# Minibinder changes at the surface of a Chlorobium acylphosphatase

The binder covered one helix of acylphosphatase from Chlorobium, two neighboring loops and the end of the chain. It met this surface with its third and fourth helices and the loop between them.

Target sequence: MTRRVHLIVSGRVQSVGFRMFIDRAARELQLSGWVKNLTGGNVEVNAQGAAPMIDELIKRAETGPSKSQVTGISIRELEPDSSLSGFSVIF

Starting 88-residue minibinder: PSRAELLEEAKRFIEAVEGVVPEENLRLAERYLRLMAESGEDYEAFESIVSSMREFVEGYLRGELDEEELESMRYLFEVIAEYAAAAQ

Here is the predicted structure of the unmutated complex.
């Protein structure tokens, strides 16, 4: 079953390699979507793929890279979007 | 900073990581950044890429990156190289 999620990750999550961490994880999990830094210090993730792989991405985002400190993740379920292809970092 | 200043800074970062980032990725990243500097478009993306490079490379030069961060630095250059290939 395909799921699409929108995540807002809060904490010390910018300038710690978080976007690289998420991009690598999403590609390993064969997810489509993107990750970007938000004004104000949060990280936004839009990810789509097999339901178990979405669950795994969320678990990895809760941990983050070694120098990150995740204090919260807001999760919103979205309708699948057939136009999403591949995963990318938005700079 | 001007696009020319950003490009020169990026070239110094590329030189600094020779030997620890694959050479092909460095050549592709430099080519992409030159094209972005010449285009006059996407300044925000261009500046953001150079800023991302700065954060990793300065830590690398000070010996402050752990293994995970070093791999993340290499990955940043893979991503930039991928974008360079897609832009052709």
């Amino acid at each position: 079953m395909t799921r699409r999620v929108h995540l807002i990750v809060s904490g010390r999550v910018q300038s710690v390699g978080f976007r690289m961490f998420i991009d690598r994880a999403a590609r390993e999990l064969q997810l489509s979507g993107w990750v970007k830094n938000l004004t104000g210090g949060n990280v936004e993730v839009n990810a789509q793929g097999a339901a178990p792989m979405i669950d795994e991405l969320i678990k990895r985002a809760e941990t983050g890279p070694s120098k990150s400190q995740v204090t919260g993740i807001s999760i919103r379920e979205l309708e699948p979007d057939s136009s999403l292809s591949g995963f990318s970092v938005i700079f | 900073p001007s696009r020319a200043e950003l490009l020169e800074e990026a070239k110094r970062f590329i030189e600094a990581v020779e030997g620890v980032v694959p050479e092909e990725n460095l050549r592709l990243a430099e080519r992409y950044l030159r094209l972005m500097a010449e285009s006059g478009e996407d300044y925000e993306a261009f500046e953001s890429i150079v800023s991302s490079m700065r954060e990793f490379v300065e830590g690398y030069l000070r010996g402050e990156l752990d293994e995970e961060e070093l791999e993340s630095m290499r990955y940043l250059f893979e991503v930039i190289a991928e974008y360079a290939a897609a832009a052709q």

All structures and binding outcomes were computed, and none was measured. Each design was made from, and compared with, the best one so far, called the parent sequence. Changes always refer to binder residues, and their contact partners belong to the target.

## Around target Met20

The first design carried Ser72→Leu/Glu78→Ser. Ser72 had only grazed target Met20 and Arg24, and Glu78 had no steady contact. Predicted binding was enhanced, and this became the parent sequence. Leu72 packed on Met20 and Phe21, binder Phe56 gained contact with Gly17, and Ser78 stayed free. Covering the nonpolar patch probably helped, although neither change was tested alone.

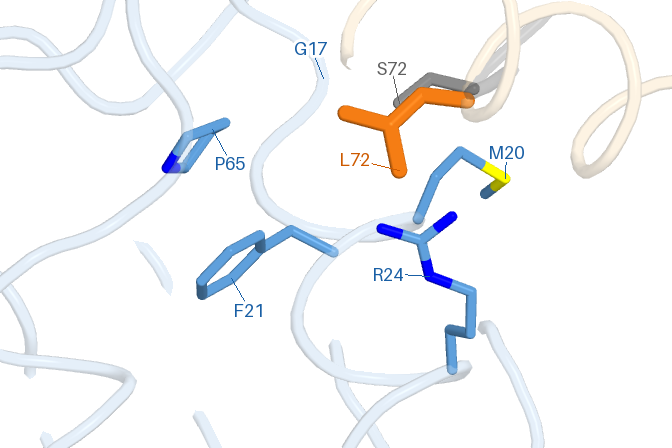
Ser72→Leu beside target Met20 and Phe21, with the old side chain gray, the new one orange and target residues blue. Each close-up shows one of several predicted models, with close polar atoms joined by dashes; some don't hold up in repeat predictions, and the text doesn't count them.

Ala45→Val/Ile49→Thr/Phe56→Tyr/Tyr75→Met altered two positions near target Phe91, one on Gly17, and a tyrosine that packed on Met20, Asp23 and Arg24 and hydrogen-bonded to Asp23 and Arg27. The changes rendered the binder far less potent in the prediction. Met75 lost both hydrogen bonds and the Met20 contact, and Thr49 only brushed Phe91. These losses may have outweighed Tyr56 reaching Met20.

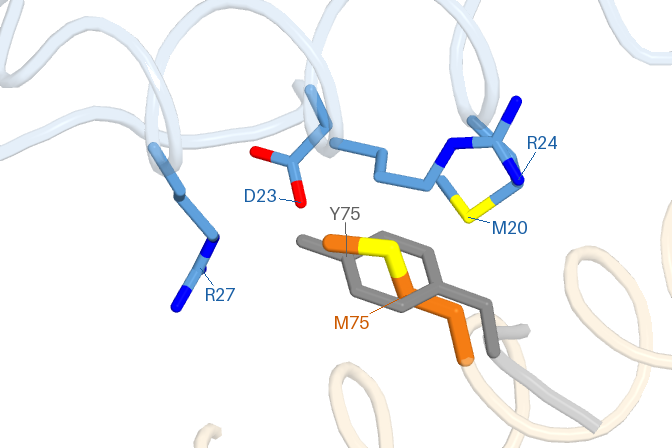
Tyr75→Met with target Met20, Asp23, Arg24 and Arg27.

In Ala45→Ser/Glu55→Asn/Glu71→Ser/Leu72→Phe, the old residues had skimmed target Phe91, hydrogen-bonded to Ser15, skimmed Arg24, and packed on Met20 and Phe21, respectively. Predicted affinity was greatly diminished. The binder adopted a different pose, with Asn55 at Val89 and Phe91, and Phe72 on Met20 alone. Losing the Ser15 bond may have helped dislodge it.

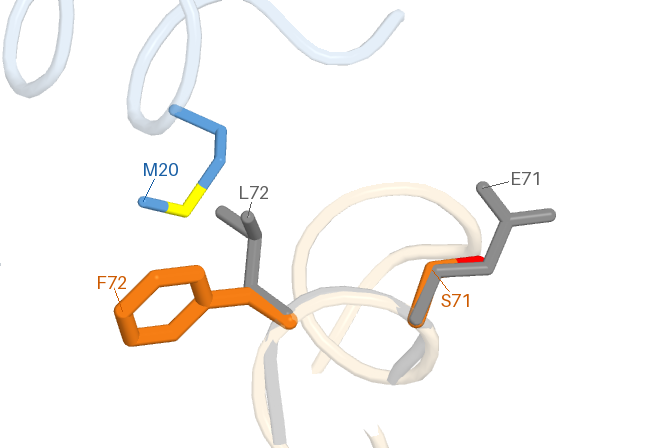
Leu72→Phe and Glu71→Ser near target Met20, with the old binder laid onto the new pose.

## The target's loops

Ser48→Tyr/Glu68→Lys replaced a serine on target Phe91 and a glutamate that packed on Pro65 and hydrogen-bonded to the Ser66 backbone. For this variant, computed affinity fell sharply. Tyr48 still met Phe91, but Lys68 made no lasting contact. Lysine cannot accept a hydrogen bond, and its charge was probably unwelcome near target Arg24.

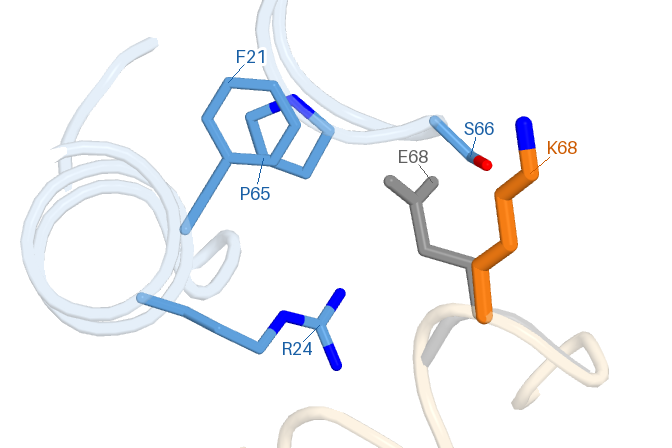
Glu68→Lys with target Arg24, Pro65 and Ser66.

Next came Ser48→Asp/Glu64→Asp/Leu72→Phe/Leu76→Met. Ser48 had touched target Phe91, Glu64 had made a backbone hydrogen bond to Lys67, Leu72 lay on Met20 and Phe21, and Leu76 spanned Met20 and Phe91. The predicted outcome was a loss. The pose shifted, with Asp48 forming a salt bridge to Arg19 and Phe72 packing broadly. This apparently did not offset losing the Lys67 bond, Phe91 contacts, and the bonds from binder Ser52 to Arg19 and Glu55 to Ser15.

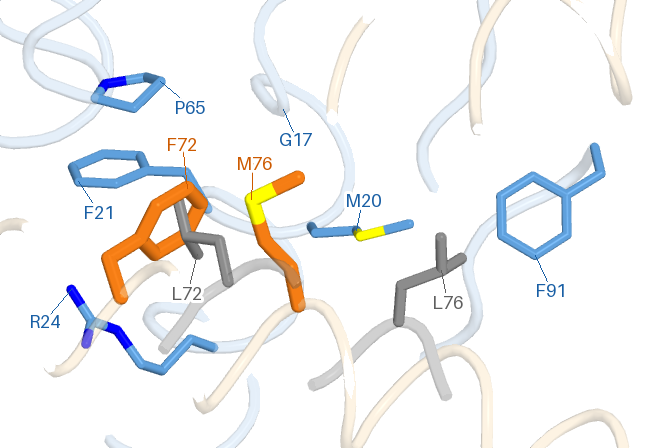
Leu72→Phe and Leu76→Met with target Met20, Phe21 and Phe91.

Glu55→Leu/Asp66→Gly/Glu71→Leu/Tyr83→Phe involved hydrogen-bond partners of target Ser15, Ser66 and the Val89 backbone, plus Glu71 at the edge of Arg24. The combination severely impaired predicted binding. No reliable pose emerged, perhaps because several polar anchors were removed together.

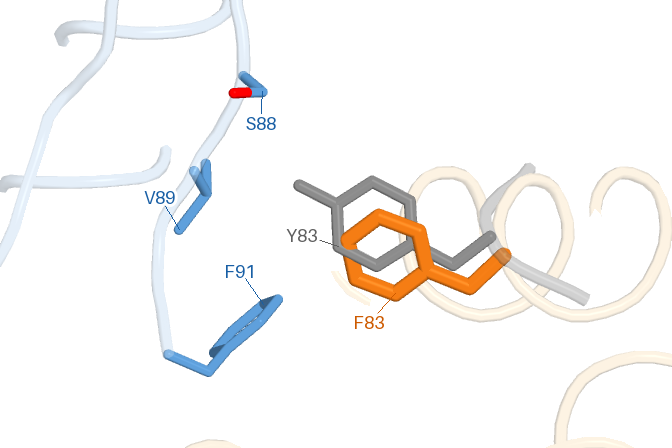
Tyr83→Phe near target Val89 and Phe91, with the variant laid onto the earlier design's pose.

In Glu55→Met/Glu69→Asp/Leu72→Phe/Tyr83→Lys, the original residues had engaged target Ser15, Lys67 (by a salt bridge), Met20 and Phe21, and Val89 and Phe91, in that order. With these changes applied, modelled binding was much reduced. Asp69 and Lys83 preserved their contacts, but Met55 lost its hydrogen bond, as did binder Glu64 and Asp66. The bulkier Phe72 may have disturbed the fit along the target's loop.

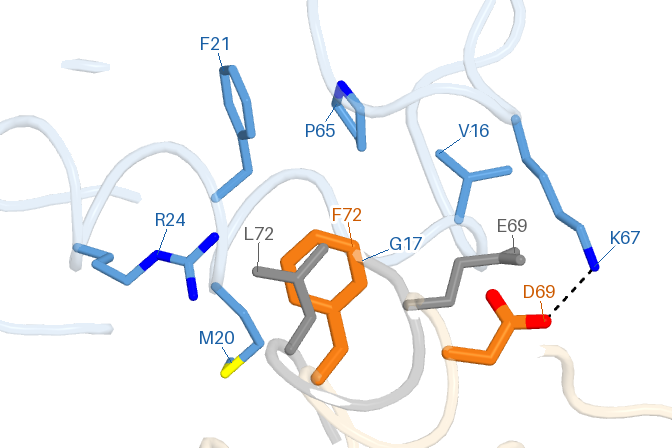
Leu72→Phe and Glu69→Asp with target Met20, Phe21, Pro65 and Lys67.

Ala45→Gln/Glu69→Thr changed an alanine at the fringe of target Phe91 and the glutamate paired with Lys67. The pair made the binder more potent in the prediction and was carried forward. Gln45 remained peripheral, and Thr69 only brushed Ser66 and Lys67. The contacts did not explain the gain, but the salt bridge appeared dispensable.

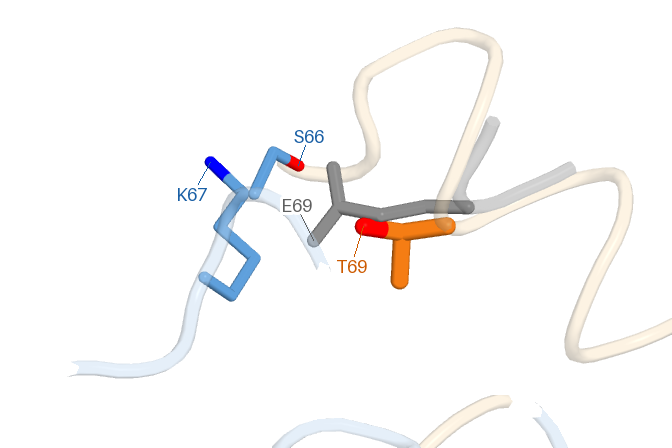
Glu69→Thr beside target Ser66 and Lys67.

Glu68→Val/Glu82→Tyr replaced one glutamate bound to target Pro65 and Ser66 and another salt-bridged to Arg27. Computed affinity dropped far below that of the parent sequence. Val68 scarcely reached Ser66 and Tyr82 had no stable partner, though binder Tyr75 bonded to Arg27. Either lost carboxylate could have been responsible.

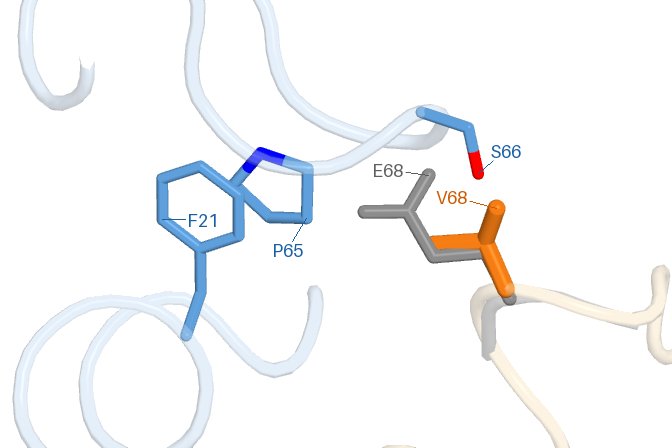
Glu68→Val with target Phe21, Pro65 and Ser66.

## Between target Gly17 and Phe91

Before Leu72→Val/Tyr83→Val, the leucine covered target Gly17, Met20, Phe21 and Pro65, while the tyrosine bonded to the Val89 backbone and packed on Phe91. Predicted affinity fell for this variant. Val72 reached only Met20, Val83 kept only Phe91, and binder Phe56 lost its packing. Valine was probably too short at one or both sites.

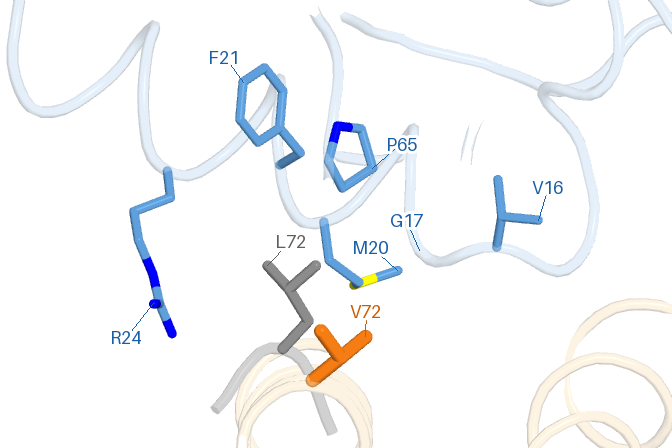
Leu72→Val with target Gly17, Met20, Phe21 and Pro65.

Phe56→Trp/Leu76→Phe enlarged residues lying on target Gly17 and Met20, and on Met20 and Phe91, respectively. The predicted outcome was a wash, and the parent sequence stayed. Phe76 kept both partners and binder Ile80 reached Phe91, while Trp56 lost Met20. Small gains and losses may have cancelled.

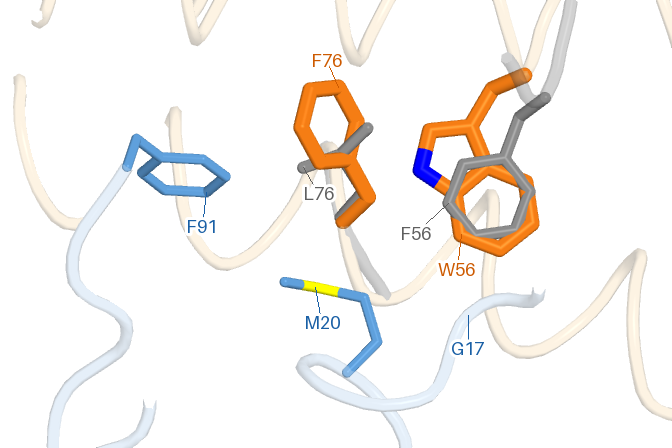
Leu76→Phe and Phe56→Trp with target Gly17, Met20 and Phe91.

Gln45→Ala/Ser52→Thr concerned a glutamine marginal to target Phe91 and a serine hydrogen-bonded to Arg19. It left modelled binding about where it was and was not retained. Thr52 kept the bond and added Phe91 packing, while Ala45 remained marginal. Threonine's hydroxyl probably made it an easy substitute.

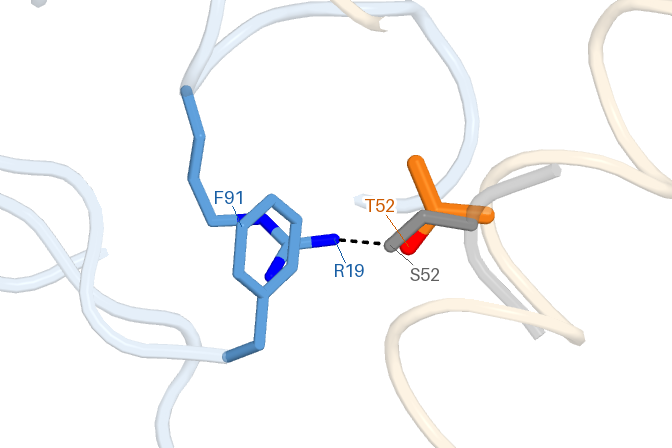
Ser52→Thr with target Arg19 and Phe91.

## The binder's loop and flanking helices

In Glu64→Arg/Tyr75→Phe, the glutamate had lightly touched target Lys67, and the tyrosine had packed along the target helix, bonding to Asp23 and the Arg24 backbone. With both applied, predicted binding was greatly reduced. Arg64 made a backbone hydrogen bond to Lys67, and Phe75 kept the packing without the bonds. The missing hydroxyl was a likely cause, although added positive charge near Lys67 could have contributed.

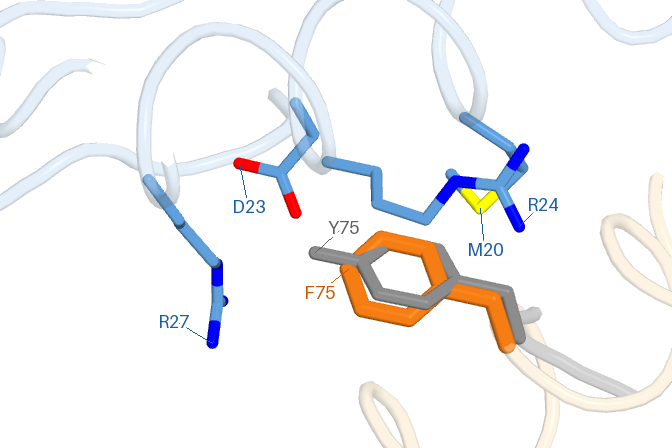
Tyr75→Phe with target Met20, Asp23, Arg24 and Arg27.

Glu55→Gly/Glu68→Ile replaced the glutamates hydrogen-bonded to target Ser15 and Ser66. These changes were expected to leave the binder far less potent. Gly55 had no steady contact, and Ile68 just grazed Ser66. Neither side chain could hydrogen-bond, and glycine may also have destabilized its helix.

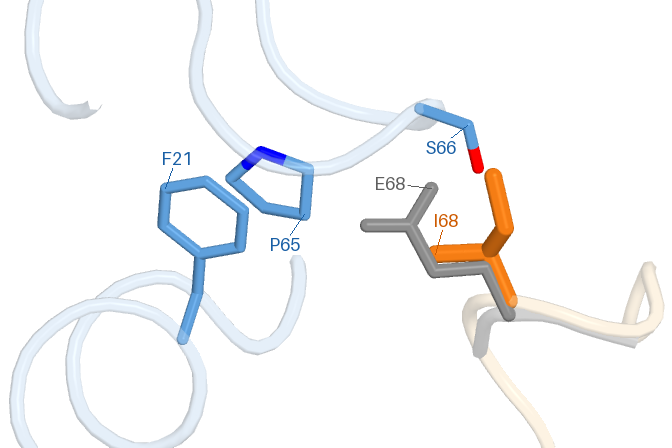
Glu68→Ile with target Phe21, Pro65 and Ser66.

Ile49→Leu/Phe56→Trp/Leu72→Gln/Glu82→Lys affected packing on target Phe91 and the patch around Met20, along with the Arg27 salt bridge. Predicted affinity was severely diminished, with no dependable pose. Trp56 had been tolerated earlier, so likelier causes were a polar glutamine on the nonpolar patch and a lysine facing Arg27.

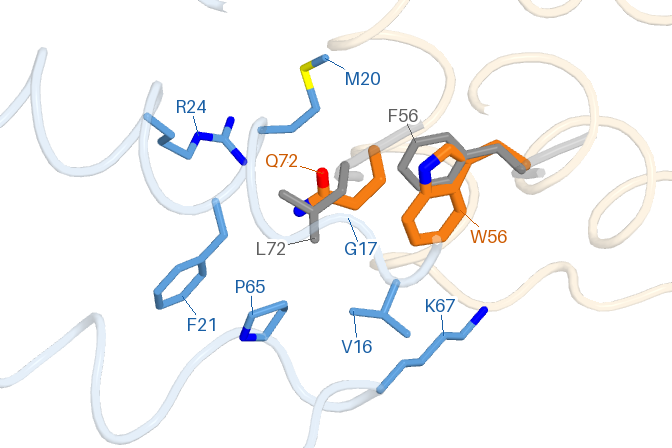
Leu72→Gln and Phe56→Trp with target Gly17, Met20, Phe21 and Pro65.

In Ser52→Thr/Glu71→Asp/Leu76→Phe/Tyr83→Arg, the old residues had bonded to target Arg19, grazed Arg24, spanned Met20 and Phe91, and held Val89 and Phe91, respectively. Computed affinity rose, and this became the parent sequence. Those contacts all persisted, with Arg83 bonding to the Val89 backbone. Binder Thr52 and Ile80 now packed on Phe91, while Val79 let go. Fuller enclosure of that ring may have helped, but Thr52 and Phe76 had each appeared in neutral designs, so no single change could be credited.

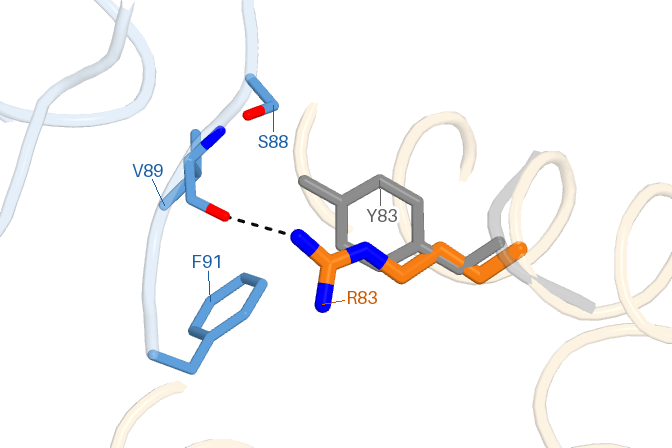
Tyr83→Arg with target Ser88, Val89 and Phe91.

Glu64→Asp/Tyr75→Lys changed a residue with a backbone hydrogen bond to target Lys67 and the tyrosine on Met20, Asp23 and Arg24. The predicted outcome was a large loss. The binder took another pose, with Asp64 barely reaching Arg24 and Lys75 unengaged. Like methionine and phenylalanine, lysine apparently could not match tyrosine's combined ring and hydroxyl.

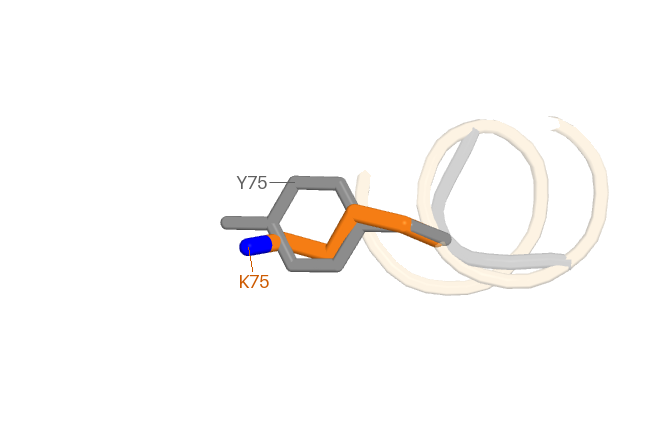
Tyr75→Lys, with the old binder laid onto the new pose.

## The interface as a whole

The best design carried Ala45→Gln/Ser52→Thr/Glu69→Thr/Glu71→Asp/Ser72→Leu/Leu76→Phe/Glu78→Ser/Tyr83→Arg. It was predicted to bind far better than the start, with a confidently modelled interface.

Final sequence: PSRAELLEEAKRFIEAVEGVVPEENLRLAERYLRLMAESGEDYEQFESIVSTMREFVEGYLRGELDEETLDLMRYFFSVIAERAAAAQ

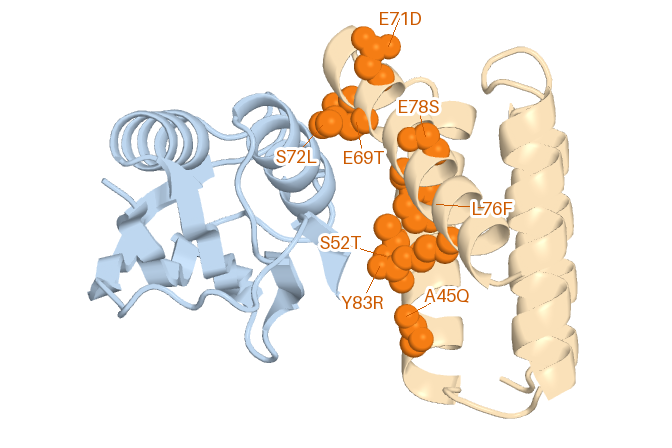
The final complex, with the target pale blue, the binder pale orange and side chains differing from the start as orange spheres.

Because changes came in groups, individual preferences remained inferences. The predictions favored nonpolar cover for target Gly17, Met20 and Phe21, supplied by binder Phe56 and Leu72. Leucine or phenylalanine at binder position 76 linked Met20 to Phe91, which binder Ser48, Ile49, Thr52 and Ile80 also surrounded.

Around this core, they favored binder Tyr75 against target Asp23, serine or threonine at 52 for Arg19, and a long hydrogen-bond donor at 83, tyrosine or arginine, for the Val89 backbone. Acidic binder residues suited the rim, with Glu55 at Ser15, Asp66 and Glu68 at Ser66, and Glu82 at Arg27, although position 69 needed no charge.

The predictions argued against replacing binder Tyr75, Glu55, Glu68 or Glu82, and against exchanging Leu72 for a smaller, aromatic or polar residue. Every design that did so fared worse than its parent sequence.